# Fitting a minibinder to a helix-turn-helix protein

Nonpolar side chains gain from being buried, while charged ones pay a price for leaving water. How can one binder suit a surface that mixes both? That is the problem posed by this site on a helix-turn-helix protein from Microbacteriaceae, where acidic residues lie beside aliphatic and aromatic ones. None of these binders has been made or tested, and all structures and binding effects are computed.

Target: MSLFPSENPAIYAEEAAMVDAGEVIASALEASGLSKSELAAKLNVSKSEITARLEGERNITVRKLAATLHAMGFSLGLNATEPMPDPHRQAYMSWTS

Starting binder, 84 residues: GLNPFIAMLRILAELSSDPEQKESLQRIIEEAERRDDPDDSLVEALKRFLTEFRSTMTKEERRSVKLLIRLMEIQVRQNRRAAQ

Computed backbone of the complex, before any changes:
């Protein structure tokens, strides 16, 4: 069974959001100057859990995302915007299986 | 089917300003064109591409490659489940 747009039209947006959450954490970590070990200690989780969050491997909850950013000195900001042109999305969505 | 993934790969290659990235992506596209469906080896090729070029990619390029990998992994997993 295929997960292409005709079967799950939201899948691109869903997976993009998981990648974006990891990138937000990665950017905050870089700006904070903390190591992964230091962040793990602040959150009382394993270093491997921090790595999983950074790589977008978790379907992270809003609560955990906010707590992760807070530990690094950031507040979670959320915006819903009109879709911007995204040639990768358009290429993916134009195909039917 | 590989066609959505090949389309995404072509866009990545077209938008890249780095000749080495373009060449590496073209080789991956050629390999994908020889297949009917994504498999673990194409996923691994993309992961190697990400590792090799991570330091010279823009944030947008890294995001797009990570997303492509995720979508392809889902398709490989679904194909494997359908074959069981």
């Amino acid at each position: 069974m295929s997960l292409f747009p005709s079967e799950n039209p939201a899948i691109y947006a869903e997976e993009a959001a998981m990648v974006d959450a990891g990138e937000v954490i990665a950017s905050a970590l870089e700006a904070s100057g903390l190591s992964k070990s230091e962040l793990a200690a602040k959150l009382n989780v394993s270093k491997s859990e921090i790595t999983a969050r950074l790589e977008g491997e978790r379907n992270i909850t809003v609560r955990k995302l906010a707590a992760t950013l807070h530990a690094m000195g950031f507040s979670l900001g959320l915006n819903a915007t009109e879709p911007m042109p995204d040639p990768h999305r358009q290429a993916y969505m134009s195909w039917t299986s | 089917g590989l066609n959505p993934f090949i389309a995404m790969l072509r866009i990545l290659a077209e938008l890249s300003s780095d000749p080495e990235q373009k060449e590496s992506l073209q080789r991956i596209i050629e390999e994908a064109e020889r297949r009917d469906d994504p498999d673990d080896s194409l996923v691994e090729a993309l992961k190697r591409f990400l590792t090799e070029f991570r330091s010279t990619m823009t944030k947008e390029e890294r995001r797009s490659v990570k997303l492509l990998i995720r979508l392809m992994e889902i398709q490989v997993r679904q194909n494997r489940r359908a074959a069981q």

The binder meets the target through its helices 1 and 4. Below, numbered positions belong to the binder, and names such as Y92 belong to the target unless marked otherwise. Each step is compared with the reference, the best design so far, which changes only where stated.

## Helix 4 and its surroundings

Step 1. Do I to R at position 74 and N to L at position 79 make a better binder? Both are in helix 4, where the isoleucine packs against L3, I11 and E15 and the asparagine has no lasting contact.

Prediction: Yes, and this becomes the reference. The arginine keeps I11 and E15 and forms salt bridges with E14 and E15, while the leucine finds no steady partner. Charge pairing may help, but neither replacement is tested alone.

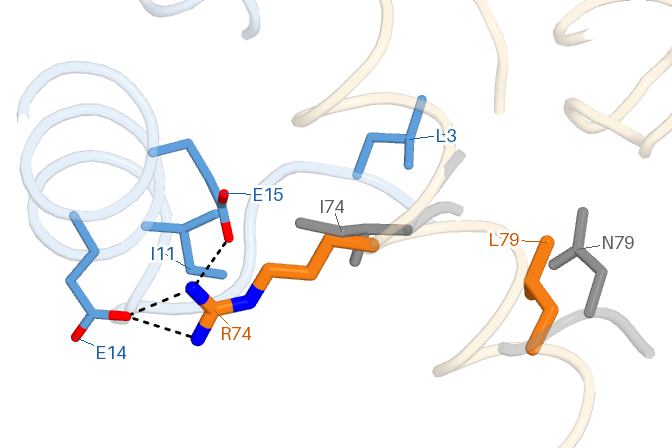
I to R at position 74 and N to L at position 79, near L3, I11, E14 and E15, with old side chains gray, new ones orange and target residues blue. Each close-up shows one of several predicted models, with close polar atoms joined by dashes; only those that persist from model to model count as bonds in the text.

Step 2. What happens to binding with S to H at position 64 and L to Q at position 71? In helix 4, the serine hydrogen-bonds to H88, and the leucine nestles among I11, Y12, E15 and Y92.

Prediction: Binding drops sharply. The binder shifts, the histidine hydrogen-bonds to Y12 while touching H88, and the glutamine moves to L3 and F4. A polar amide probably suits the leucine's largely nonpolar pocket poorly, though the histidine may contribute.

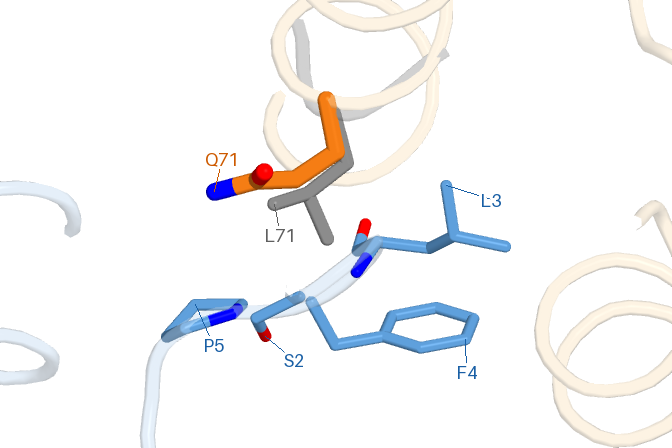
L to Q at position 71, near S2, L3, F4 and P5, with the reference laid onto the variant's pose.

Step 3. Is K to L at position 66 harmful or helpful? This helix 4 lysine touches V19 and pairs with E23 and E55.

Prediction: Neither. The leucine touches V19 and E55, and the binder's R62 takes up E23, perhaps compensating for the lost charge.

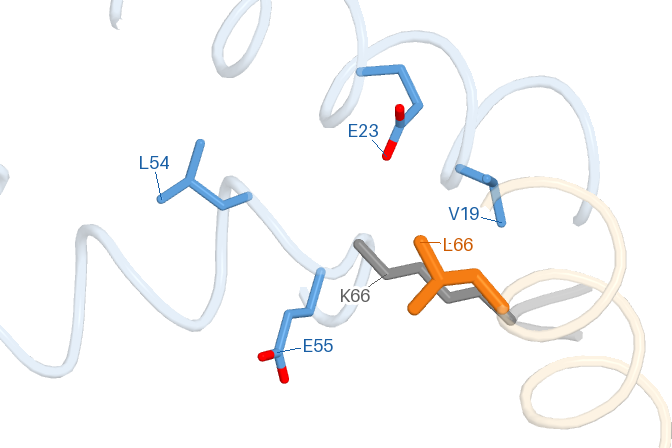
K to L at position 66, near V19, E23, L54 and E55.

Step 4. Would K to R at position 59 change binding? The lysine, in helix 4, forms a salt bridge with E30.

Prediction: Essentially not. The arginine reaches E23 as well as E30, but exposed ion pairs compete with water and may be worth little.

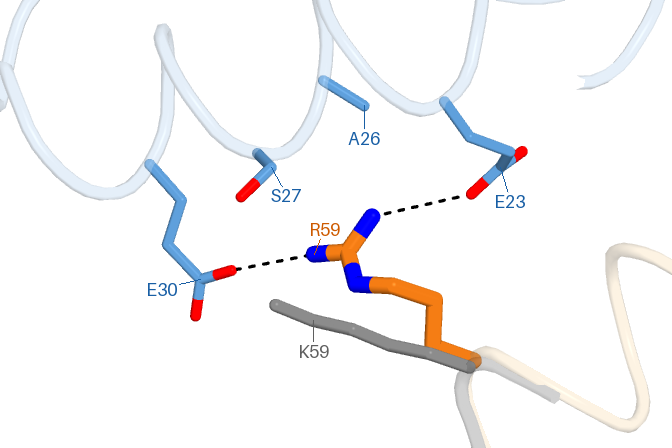
K to R at position 59, near E23, A26, S27 and E30.

Step 5. Do S to E at position 41, in helix 3, and Q to R at position 75, in helix 4, improve binding? Neither original residue holds a steady target contact.

Prediction: No, they are roughly neutral. The new charges also lack partners, which probably explains the indifference.

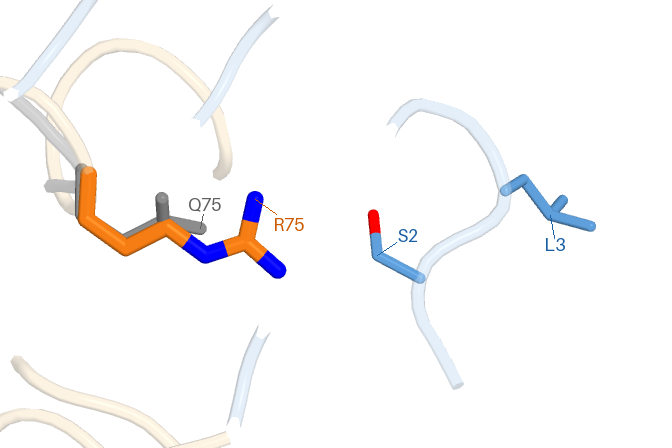
Q to R at position 75, near S2 and L3.

## Helix 1 alongside helix 4

Step 6. Is the binder better with M to S at position 8 and L to Y at position 71? The helix 1 methionine rests on Y92, which also borders the leucine's pocket.

Prediction: No, it is far poorer, and no reliable bound arrangement emerges. Serine may remove nonpolar cover while tyrosine crowds the pocket, but their effects cannot be separated.

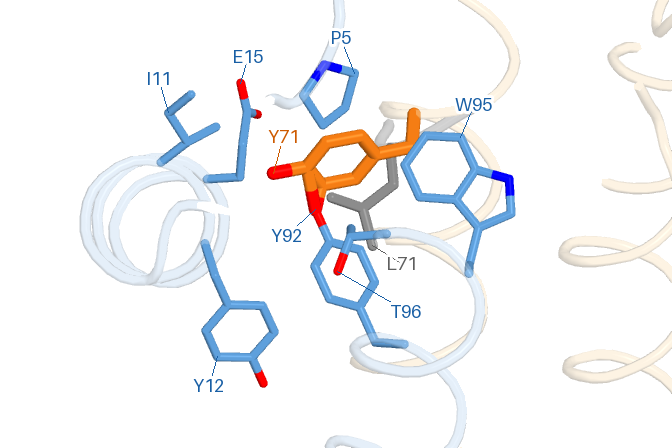
L to Y at position 71, near P5, I11, Y12, E15, Y92, W95 and T96.

Step 7. How does binding respond to R to H at position 70 and Q to F at position 78, both in helix 4? The arginine pairs with E15, lies against M18 and V19, and hydrogen-bonds to the G56 backbone. The glutamine has no regular partner.

Prediction: Binding stays about level. The histidine hydrogen-bonds to E15 and the backbone of E55 and G56, and the phenylalanine meets F4 and P5. These contacts may offset the lost salt bridge, or it may matter little.

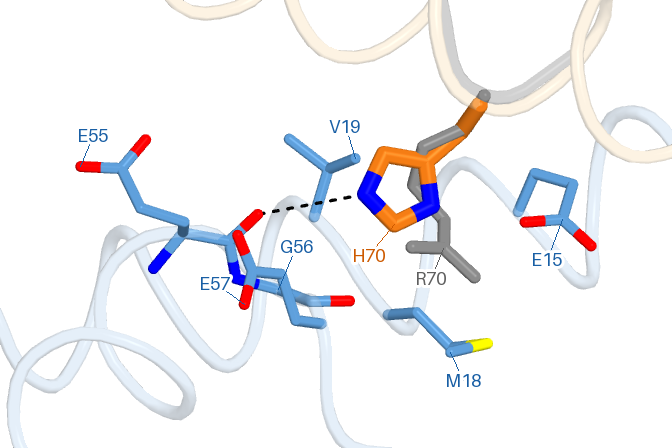
R to H at position 70, near E15, M18, V19, E55, G56 and E57.

Step 8. Do N to M at position 3 and P to H at position 4 help or harm the complex? Both helix 1 residues lie against W95, and the proline also touches Y92.

Prediction: They harm it. The binder shifts, the methionine has no steady contact, and the histidine turns to E7. Helix 1 loses contacts with P87, A91 and Y92, possibly because the compact proline ring helped seat it against the aromatics.

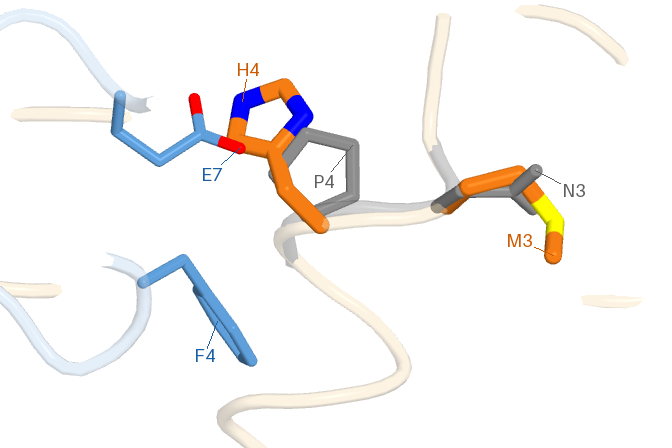
P to H at position 4 and N to M at position 3, near F4 and E7, with the reference laid onto the variant's pose.

Step 9. Would R to S at position 70 alter binding? The arginine spans E15, M18, V19 and G56.

Prediction: Hardly at all. Serine contacts only E15, with a hydrogen bond. Histidine keeps that partner too, so a polar link to E15 may suffice.

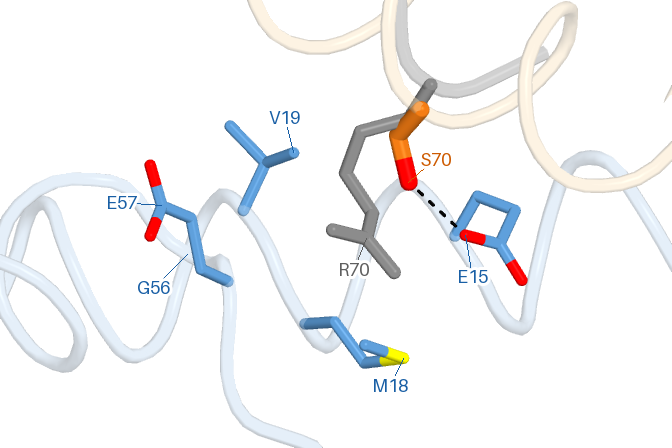
R to S at position 70, near E15, M18, V19, G56 and E57.

Step 10. Do A to F at position 7 and K to H at position 66 improve binding? The helix 1 alanine sits against A91, and the lysine contacts V19, E23 and E55.

Prediction: No, they make it much worse. The phenylalanine touches A91 and W95, the histidine keeps only V19, and the binder's P4 loses Y92. Since leucine is tolerated at position 66, bulk at position 7 is the likelier cause, though it is not isolated.

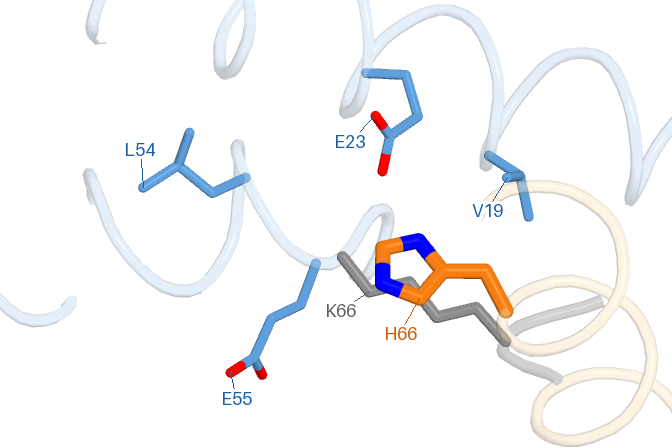
K to H at position 66, near V19, E23, L54 and E55.

Step 11. Do L to A at position 12 and L to A at position 71 give a better binder? The first leucine, in helix 1, leans on H88, and the second fills the pocket beside Y12 and Y92.

Prediction: No, a far poorer one. The binder shifts, position 12 loses its contact, and position 71 moves to L3 and F4. Methyl groups probably leave too much space unfilled.

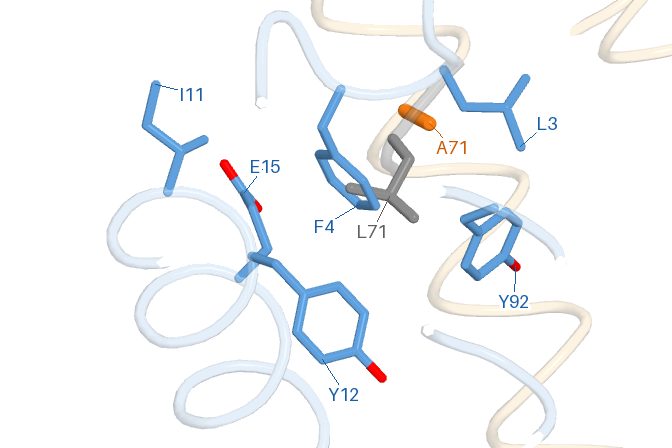
L to A at position 71, near L3, F4, I11, Y12, E15 and Y92.

Step 12. What follows from G to F at position 1 and L to W at position 15? The terminal glycine only grazes L3, and the helix 1 leucine brushes P87 and H88.

Prediction: Binding stays put. Both rings settle against those same partners, while the binder's A7 loses A91. Extra bulk at these margins seems to add little.

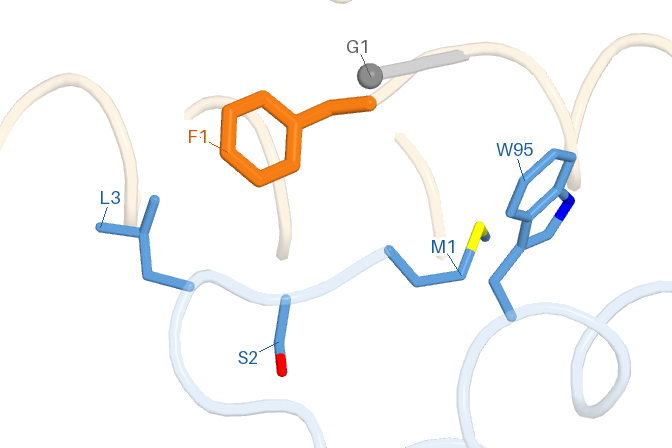
G to F at position 1, near M1, S2, L3 and W95.

Step 13. Are K to I at position 59 and L to A at position 71 harmful or helpful? The lysine pairs with E30, and the leucine contacts I11, Y12, E15 and Y92.

Prediction: Very harmful, with no dependable placement on the target. Every variant lacking this leucine fares badly, which implicates position 71, although each carries a second replacement.

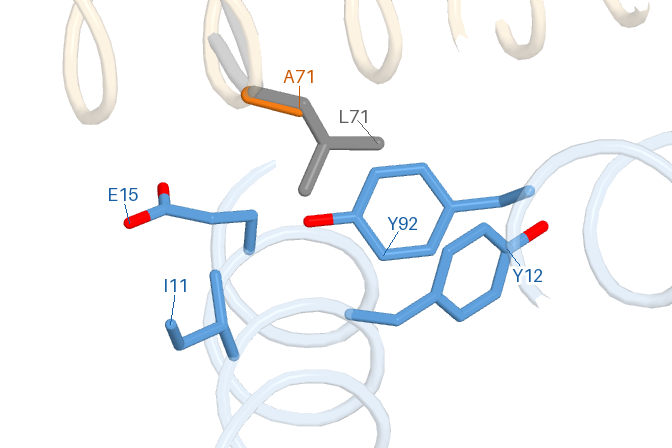
L to A at position 71, near I11, Y12, E15 and Y92, with the variant laid onto the reference's pose.

## Around I11, A16 and the target's termini

Step 14. Would R to H at position 74 make any difference? The arginine lies on I11 and forms salt bridges with E14 and E15.

Prediction: Essentially none. The histidine keeps only I11, while the binder's Q75 and L79 reach L3. Either these contacts compensate, or the salt bridges matter less than step 1 suggests.

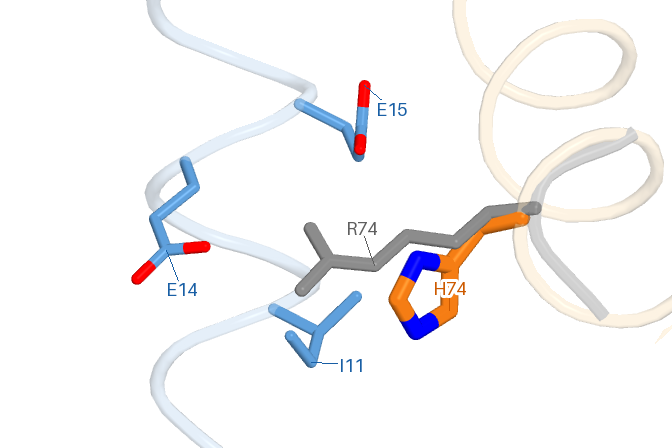
R to H at position 74, near I11, E14 and E15.

Step 15. Do G to A at position 1 and L to V at position 67 improve binding? The glycine skims L3, and the helix 4 leucine rests on Y12, E15 and A16.

Prediction: No, they are roughly neutral. The alanine touches F4, and the valine trades E15 for V19, apparently an adequate nonpolar fit.

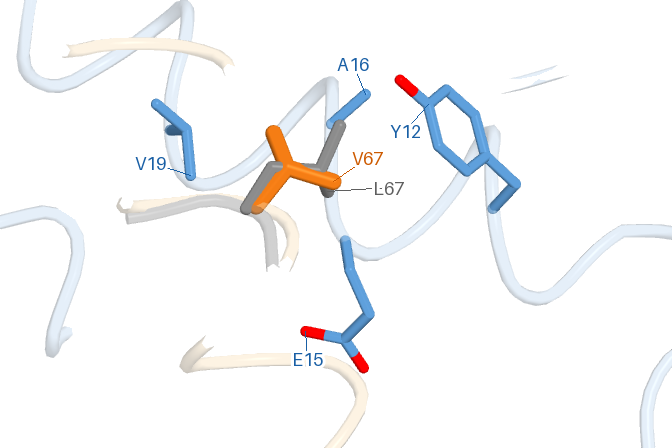
L to V at position 67, near Y12, E15, A16 and V19.

Step 16. Is the binder better with N to F at position 3, where the asparagine lies against W95?

Prediction: No, the two are on par. Phenylalanine also contacts W95, so this position seems undemanding, which casts more suspicion on the proline replacement in step 8.

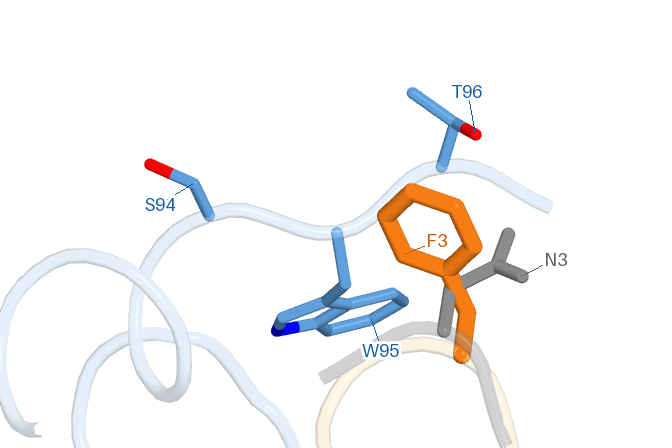
N to F at position 3, near S94, W95 and T96.

Step 17. What happens with I to V at position 11 and L to I at position 67? The helix 1 isoleucine touches P87 and H88, and the leucine touches Y12, E15 and A16.

Prediction: Binding increases, and both replacements enter the reference. The valine keeps P87 and H88, and the new isoleucine meets Y12, A16 and V19. Valine at position 67 has those same partners without a gain, so the contacts alone do not explain this result.

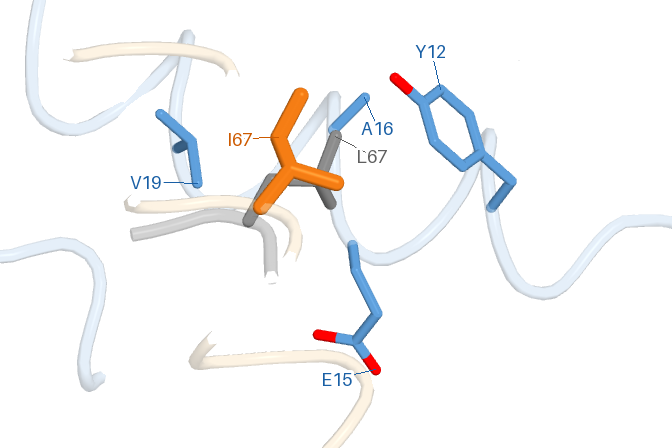
L to I at position 67, near Y12, E15, A16 and V19.

Step 18. Is A to L at position 82 harmful or helpful? This alanine, near the end of helix 4, has no persistent contact.

Prediction: Helpful, and the variant becomes the reference. The leucine reaches F4, while the binder's P4 and F5 gain contacts with S6, and its F5 also meets P5. Covering the F4 ring may help hold the target's N-terminal loop against the binder.

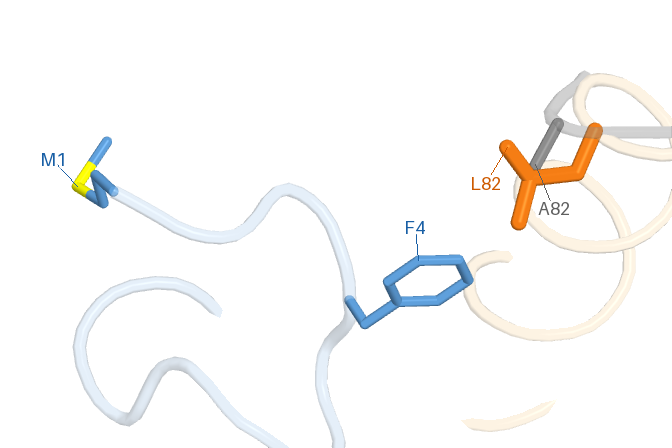
A to L at position 82, near M1 and F4.

Step 19. Would N to F at position 3 and R to F at position 63 change binding? The asparagine touches W95, and the helix 4 arginine pairs with D20 and D86.

Prediction: Yes, binding is much weaker. Position 3 keeps W95, while position 63 lies against V19, D20 and E23 with no salt bridges. The first replacement alone is neutral on an earlier reference, so the likely cause is an uncharged ring where the aspartates had a positive partner.

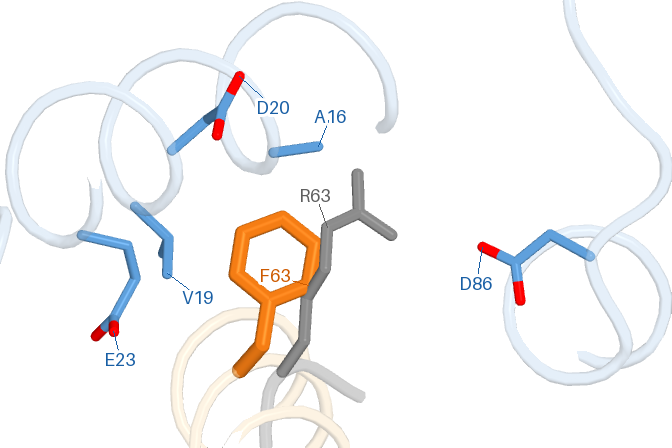
R to F at position 63, near A16, V19, D20, E23 and D86.

## The whole interface

The best design comes from step 18 and carries R74, L79, V11, I67 and L82 on the binder. It is predicted to bind far better than the start, with a confidently modelled interface.

Final binder: GLNPFIAMLRVLAELSSDPEQKESLQRIIEEAERRDDPDDSLVEALKRFLTEFRSTMTKEERRSVKILIRLMERQVRQLRRLAQ

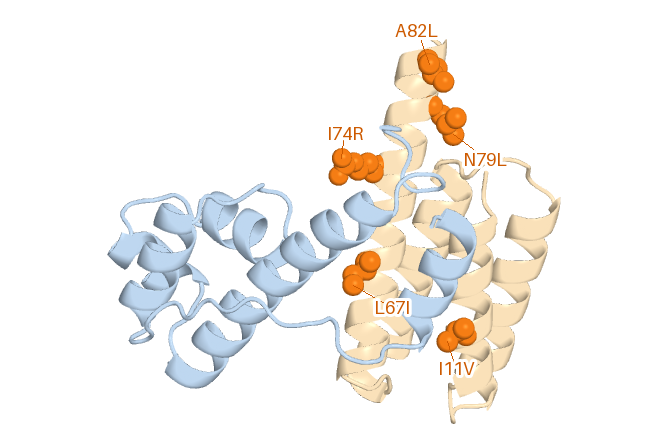
The final complex, with the target pale blue, the binder pale orange and side chains that differ from the start as orange spheres.

The predictions favor a closely fitted nonpolar core: leucine at position 71 among I11, Y12 and Y92, isoleucine at position 67 against A16 and V19, and leucine at position 82 on F4. Along helix 1, they favor proline at position 4, alanine at 7, methionine at 8, valine at 11 and leucine at 12, facing the stretch from P87 to W95. Most of these preferences are inferred from paired replacements.

Among the charges, arginine at position 63 beside D20 and D86 has the strongest predicted support. Position 70 accepts several polar side chains facing E15, position 74 takes arginine or histidine, and position 66 can do without its charge. The predictions argue against shrinking, enlarging or adding polarity at position 71, putting bulky rings at positions 4 and 7, and removing the positive charge at position 63.